# Mutating a minibinder against a RelE/ParE family toxin

The target is a type II toxin-antitoxin system RelE/ParE family toxin from Methanosalsum natronophilum.

Target sequence: MKRITVNISNEAYSTLNEYKAINDLETVDDALDQIILTHTEHILPKKRIYKDIYYEIVKEDNIWTVKYYKLNSSENLEQLPTVHRHINRPPEEEIKQDIDRSFYSKESS

Starting binder: PRLLNRFRLDRYTIYFYRDENGKIRAYYTEDGKKPRYLDDELEREDDDRYAVWITLDGVQYKFSIRVPN

Predicted structure:
């Protein structure tokens, strides 16, 4: 176990106590530990959402990659087997059009 | 033929190029083997944007580039 000393705002401390109370925890240290461990992937920038598709835009090796996710029946985000790669950062409107095409396209004969 | 850009993806490489007639085309190779041309998968999305839509190893990919005139 690591010990740290930090300065946090009164609002942040109030939130920790609220979390402790809601989750019936013994200490604010327990609340902080649980928040960090439960939300490690959420400490990063939030995924955006369009309709029921979550997406994130990541720059890797000068390539812009869009990854797509959907909530499964257990309400956990599950990555979809769809990955888009762009030389230039796609604007939000292009991503929404790509979502409509990839996941909501109409069939026509 | 002039190479415009490429995307490396595991054992695949996707190439966008301008042919000798100035037409934008695309192909991919698997571990440097003979090219597989993507003429049916290539779409023009804008005056200066092109994309290839292809499934590789069960994943649906889009690869897009911007090509100046």
């Amino acid at each position: 176990m690591k010990r740290i000393t930090v300065n946090i705002s009164n609002e942040a401390y109030s939130t920790l106590n609220e979390y402790k109370a809601i989750n019936d925890l013994e200490t604010v240290d327990d609340a902080l530990d649980q928040i960090i461990l439960t939300h490690t992937e959420h400490i990063l920038p939030k995924k955006r959402i369009y309709k029921d598709i979550y997406y994130e835009i990541v720059k890797e090796d000068n390539i812009w990659t869009v990854k797509y996710y959907k909530l499964n029946s257990s309400e956990n985000l599950e990555q979809l087997p769809t990955v888009h790669r762009h030389i230039n950062r796609p604007p939000e409107e292009e991503i929404k059009q790509d979502i409509d095409r990839s996941f909501y396209s109409k069939e026509s004969s | 033929p002039r190479l415009l850009n490429r995307f490396r993806l595991d054992r695949y490489t996707i190439y966008f190029y301008r042919d000798e007639n100035g037409k934008i085309r695309a192909y991919y190779t698997e571990d440097g083997k003979k090219p597989r041309y993507l003429d049916d998968e290539l779409e023009r999305e804008d005056d200066d944007r092109y994309a290839v839509w292809i499934t590789l190893d069960g994943v649906q990919y889009k690869f897009s580039i911007r090509v100046p005139n």

All structures and binding outcomes here are predictions from modelling, not measurements.

## Round 1: F7Y

Binder F7, on strand 1, packs against target I63, R85, H86 and I87. How does F7Y alter the predicted interaction?

Result: It is greatly diminished, and the starting design remains the incumbent.

Y7 hydrogen bonds to the backbone of target I87 but stops packing on H86. The extra hydroxyl may displace a ring that already fits well.

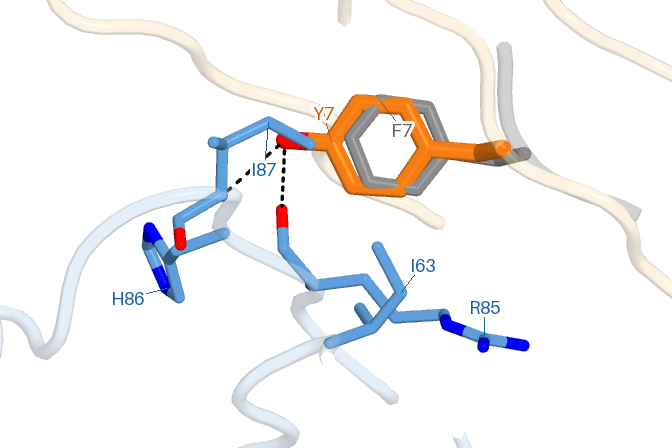
F7Y beside target I63, R85, H86 and I87, with the old side chain gray, the new one orange and target residues blue. Only one of the repeated predictions is pictured each time, with dashes for its possible hydrogen bonds; only those that persist from model to model count as bonds in the text.

## Round 2: E43A

Binder E43, on strand 4, forms a salt bridge with R101 on a target helix. Does E43A favour binding or disfavour it?

Result: The prediction disfavours it, so E43 stays.

A43 makes no lasting contact with the target. Binder R49 gains packing on target E94, which apparently cannot make up for the lost charge pair.

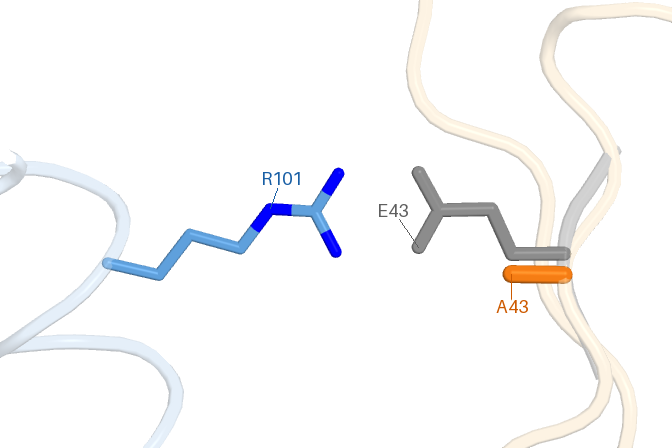
E43A with target R101.

## Round 3: V59I

Binder V59, on strand 6, rests against target P81, T82 and V83. What is the expected affinity change for V59I?

Result: An increase, and this variant becomes the incumbent.

I59 packs only on V83. The larger hydrophobic side chain may fit that valine better, though the contacts alone do not explain the gain.

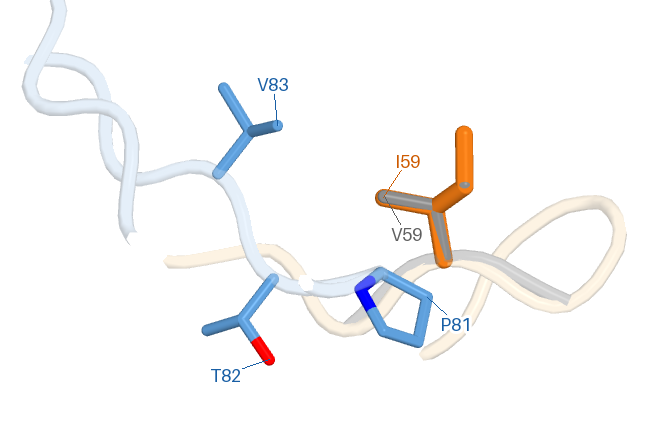
V59I with target P81, T82 and V83.

## Round 4: E43N

Consider E43N, which puts a neutral amide in place of the binder carboxylate paired with target R101. Does it raise, lower or preserve predicted binding?

Result: It lowers it sharply and is discarded.

N43 only grazes R101. Binder E45 takes up a salt bridge with that arginine and I59 gains packing on target T82, yet neither appears to replace the original pair. The contacts leave unclear why asparagine fares worse than alanine.

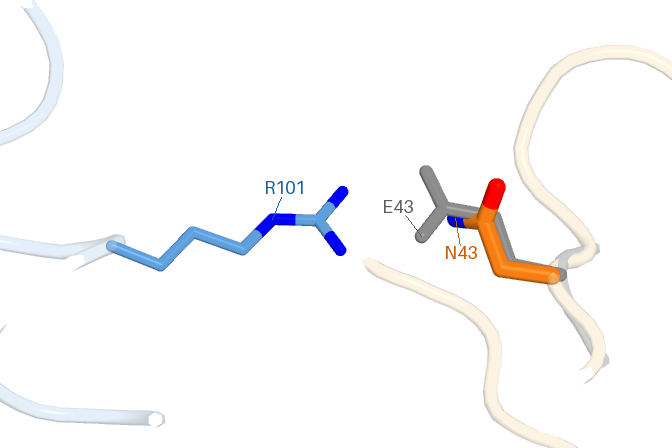
E43N with target R101.

## Round 5: L9V and Q60H

Binder L9, on strand 1, brushes target R85. Binder Q60, on strand 6, pairs its backbone with target P81 and V83, and both packs on and hydrogen bonds to T82. How would a version carrying L9V and Q60H compare with the incumbent?

Result: Its predicted affinity is higher, and both mutations are carried forward.

V9 still only brushes R85. H60 keeps the backbone pairing and T82 packing but loses the hydrogen bond to T82, while binder S64 gains packing on target H86. Subtly better packing is plausible, but neither mutation can be credited alone.

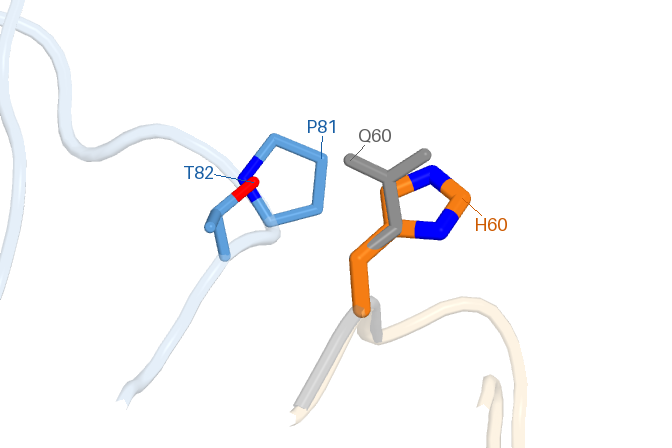
Q60H with target P81 and T82.

## Round 6: N21Q and D40V

Binder N21 and D40 lie in loops, with no stable target contact. How do N21Q and D40V together alter the predicted interaction?

Result: It is greatly diminished, with no reliable bound arrangement, and the incumbent stands.

Lost contacts cannot account for this. Asparagine and aspartate often stabilize turns, so one or both mutations may disturb the binder's own fold.

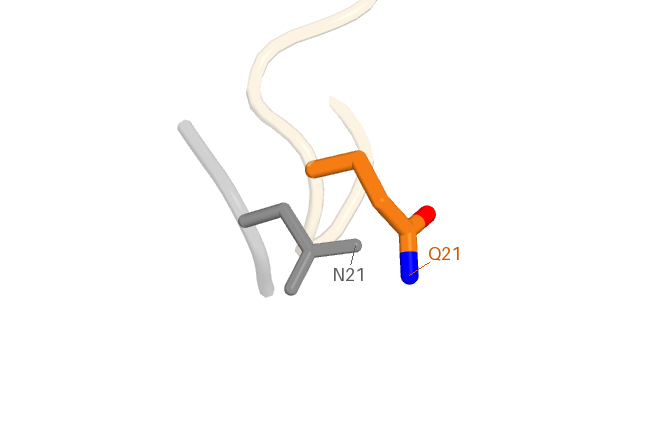
N21Q, with the variant laid onto the earlier design's pose and no target residue close enough to draw.

## Round 7: I65L

Binder I65, on strand 6, packs against I87 in a target loop. Does I65L favour binding or disfavour it?

Result: The prediction favours it, making this the new incumbent.

L65 still packs on I87. Binder R66 gains a backbone hydrogen bond to target N88, while S64 loses its packing on H86. Leucine branches farther from the backbone, which may let this end of the strand settle against the target.

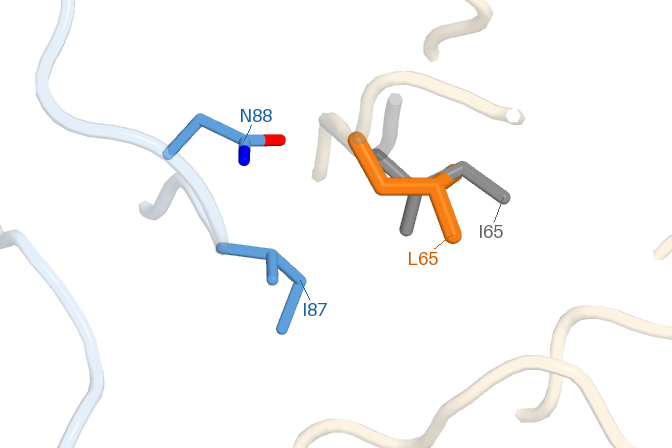
I65L with target I87 and N88.

## Round 8: E43N and R66E

Binder E43 pairs with target R101, while binder R66, on strand 6, has packing and a backbone hydrogen bond with target N88. What is the expected affinity change for E43N with R66E?

Result: A decrease, so neither is kept.

E66 retains both N88 contacts, and binder E45 no longer sits close to the like charges of target E94 and D98. N43, however, hardly reaches R101. Given round 4, the missing salt bridge is the likelier cause.

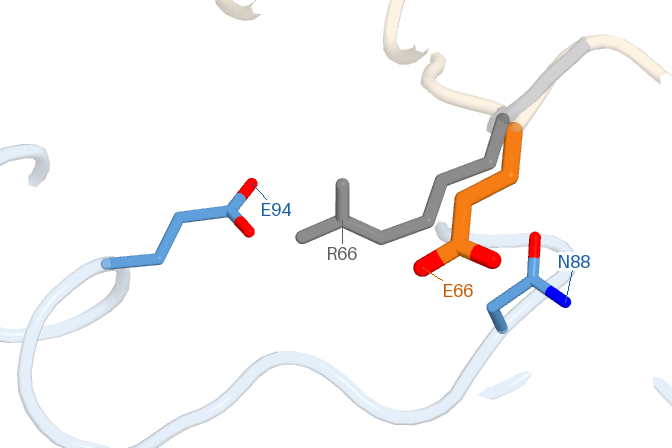
R66E with target N88 and E94.

## Round 9: F7L and K62S

Binder F7 packs on target I63 and R85 through I87. Binder K62, on strand 6, pairs its backbone with target V83 and R85, packs on H84, H86 and D98, and forms salt bridges with E94 and D98. Do F7L and K62S together raise, lower or preserve predicted binding?

Result: They lower it sharply, and both are dropped.

The complex is too uncertain to read contacts from. Leucine lacks the aromatic ring, and serine lacks lysine's reach and charge, so either could be responsible.

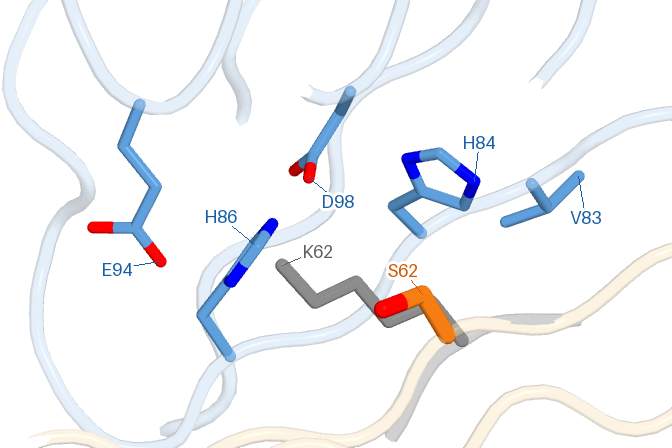
K62S with target V83, H84, H86, E94 and D98.

## Round 10: F7M and K62R

Imagine the incumbent with F7M at the ring beside target I87, and K62R at the lysine bridging target E94 and D98. How would its affinity compare?

Result: It is predicted to be far lower, and the incumbent stays.

Again no trustworthy pose emerges. Keeping a hydrophobic side chain at 7 and a positive charge at 62 is not enough. Shape probably matters at one or both sites, but the paired mutations cannot say which.

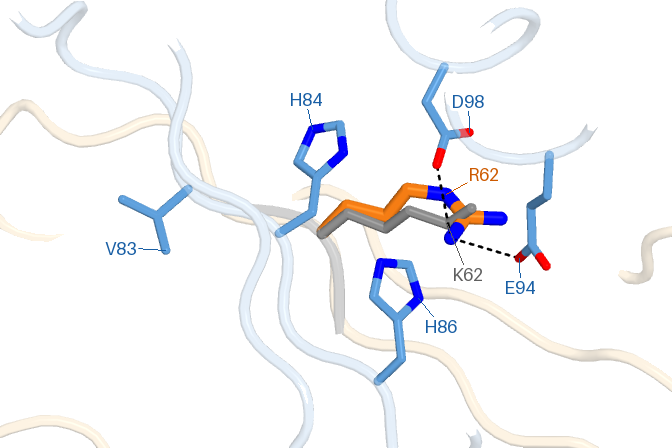
K62R with target V83, H84, H86, E94 and D98.

## Round 11: D46F and D47P

Binder D46 and D47 sit in a loop and make no persistent target contact. How do D46F and D47P alter the predicted interaction?

Result: It is diminished, and both aspartates remain.

F46 packs on target E94, P47 has no steady partner, and binder K62 loses its salt bridge with E94. Trading a charge pair for a ring against a carboxylate seems unfavourable, though proline may also distort the loop.

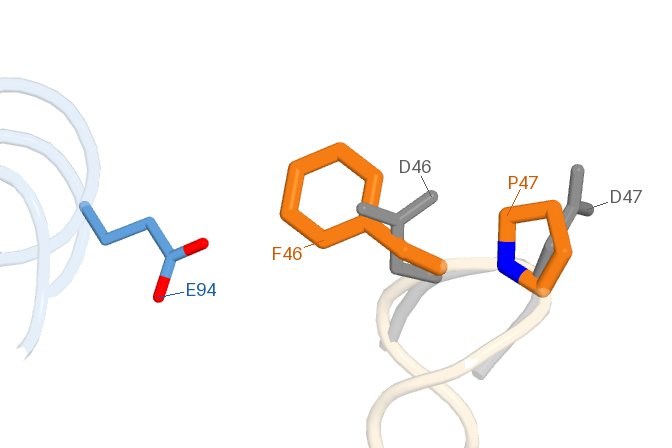
D46F and D47P with target E94.

## Round 12: Y15F

Binder Y15, on strand 2, has no steady contact with the target. Does Y15F favour predicted binding or disfavour it?

Result: Neither, it seems, and the incumbent is retained.

F15 also stays off the interface, so the hydroxyl probably contributes little.

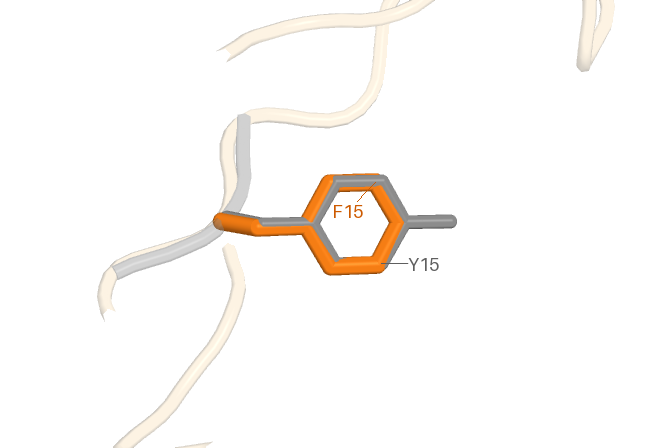
Y15F, with no target residue close enough to draw.

## Round 13: Y50F

Binder Y50, on strand 5, makes no lasting target contact. What is the expected affinity change for Y50F?

Result: None to speak of, and Y50 stays.

F50 gains no partner, and the retained ring likely preserves any role within the binder.

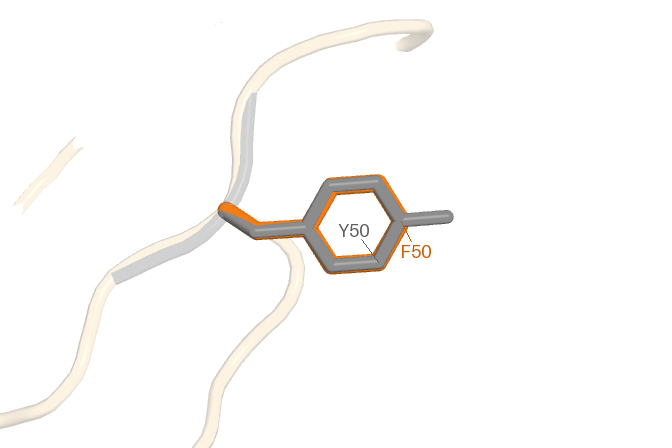
Y50F, with no target residue near enough to show.

## Round 14: Y61F

Consider Y61F on binder strand 6, where the tyrosine packs against target V83. Does it raise, lower or preserve predicted binding?

Result: It roughly preserves it and is not adopted.

F61 packs on V83 too, suggesting that this hydrophobic contact does not need the hydroxyl.

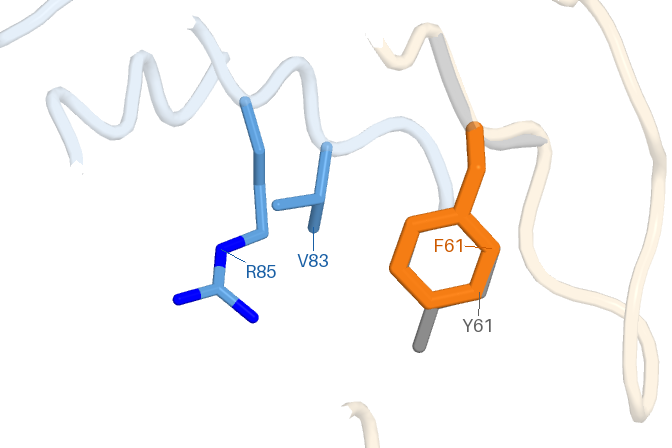
Y61F with target V83 and R85.

## Round 15: E43N and N69Q

Binder E43 bridges to target R101, while N69, the binder's last residue, has no stable partner on the target. How would a version with E43N and N69Q compare with the incumbent?

Result: Its predicted affinity is far lower, and it is set aside.

Neither new residue holds a target contact. Binder E45 pairs with R101 and V9 packs on target R85, but binder K62 now lies near the like charge of R101, and W53 loses its packing on target D98. As in round 4, losing E43 probably unsettles this charged patch.

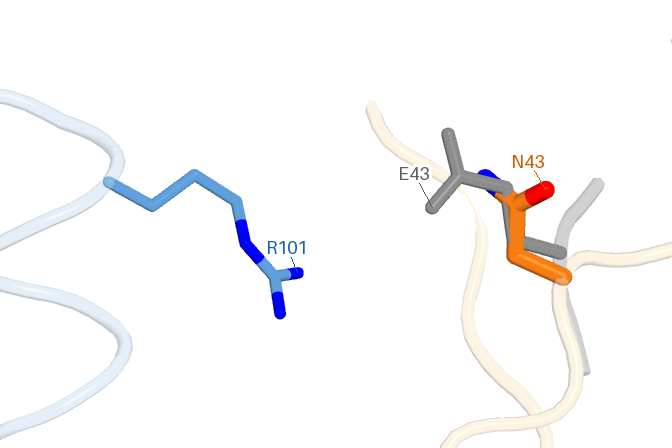
E43N with target R101.

## Round 16: R8E

Binder R8, on strand 1, only skims target R85. How does the charge reversal R8E alter the predicted interaction?

Result: It leaves it essentially unaltered, so R8 remains.

E8 makes a backbone hydrogen bond to R85 but no salt bridge, which may be why its charge matters little.

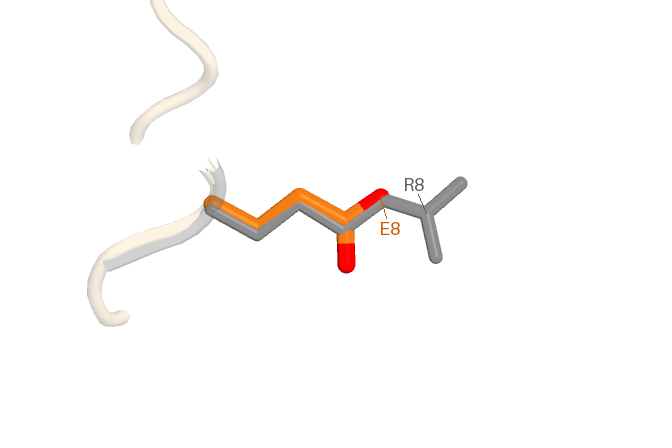
R8E, with no target residue close enough to draw.

## Round 17: R66M

Binder R66 lies against target N88 and makes a backbone hydrogen bond to it. Does R66M favour predicted binding or disfavour it?

Result: Neither appreciably, and the incumbent holds.

M66 keeps both contacts, and binder V9 gains packing on target R85. Glutamate also kept the N88 contacts, so they seem not to depend on charge.

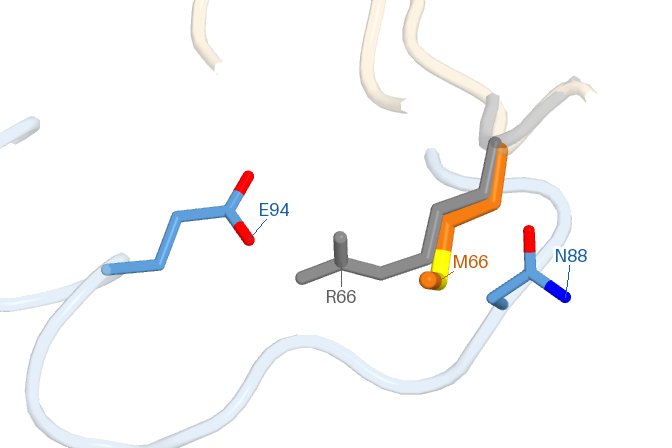
R66M with target N88 and E94.

## The resulting design

The best design comes from round 7 and carries L9V, V59I, Q60H and I65L. It is predicted to bind far better than the starting binder, with a confidently modelled interface.

Final binder: PRLLNRFRVDRYTIYFYRDENGKIRAYYTEDGKKPRYLDDELEREDDDRYAVWITLDGIHYKFSLRVPN

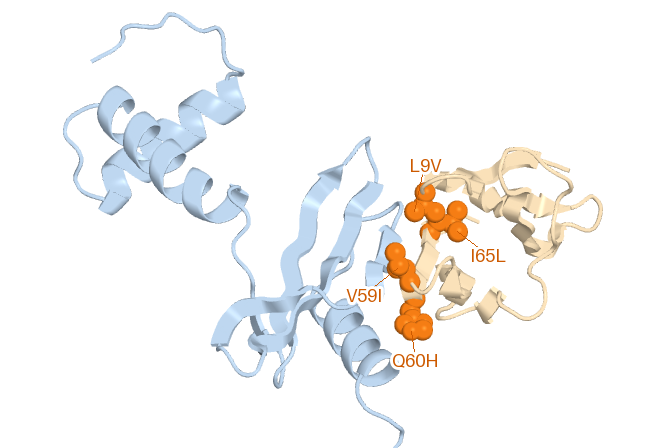
The whole final complex, with the target pale blue, the binder pale orange and the side chains that differ from the start as orange spheres.

## What this target wants from a binder

The predictions favour a binder strand that pairs with the target from P81 to N88, through backbone hydrogen bonds at binder positions 60, 62, 64 and 66. Hydrophobic side chains line this pairing: isoleucine at 59 and either tyrosine or phenylalanine at 61 against target V83, and leucine at 65 against I87. Histidine at 60 is supported only together with valine at 9, while 66 accepts arginine or methionine.

Against the target helix, the predictions favour complementary charges: binder E43 for R101, K62 for E94 and D98, and R49 for E94. Binder W53 packs on target H84, D98 and R101 nearby, though neither it nor R49 was mutated. Phenylalanine is preferred at binder position 7, against target I63 and R85 through I87.

The modelled outcomes argue against removing the charge at 43, adding a hydroxyl at 7, or replacing F7 and K62 together, even conservatively. Binder loops also call for caution, since both pairs of loop mutations lower predicted binding although the original residues have no steady target contact.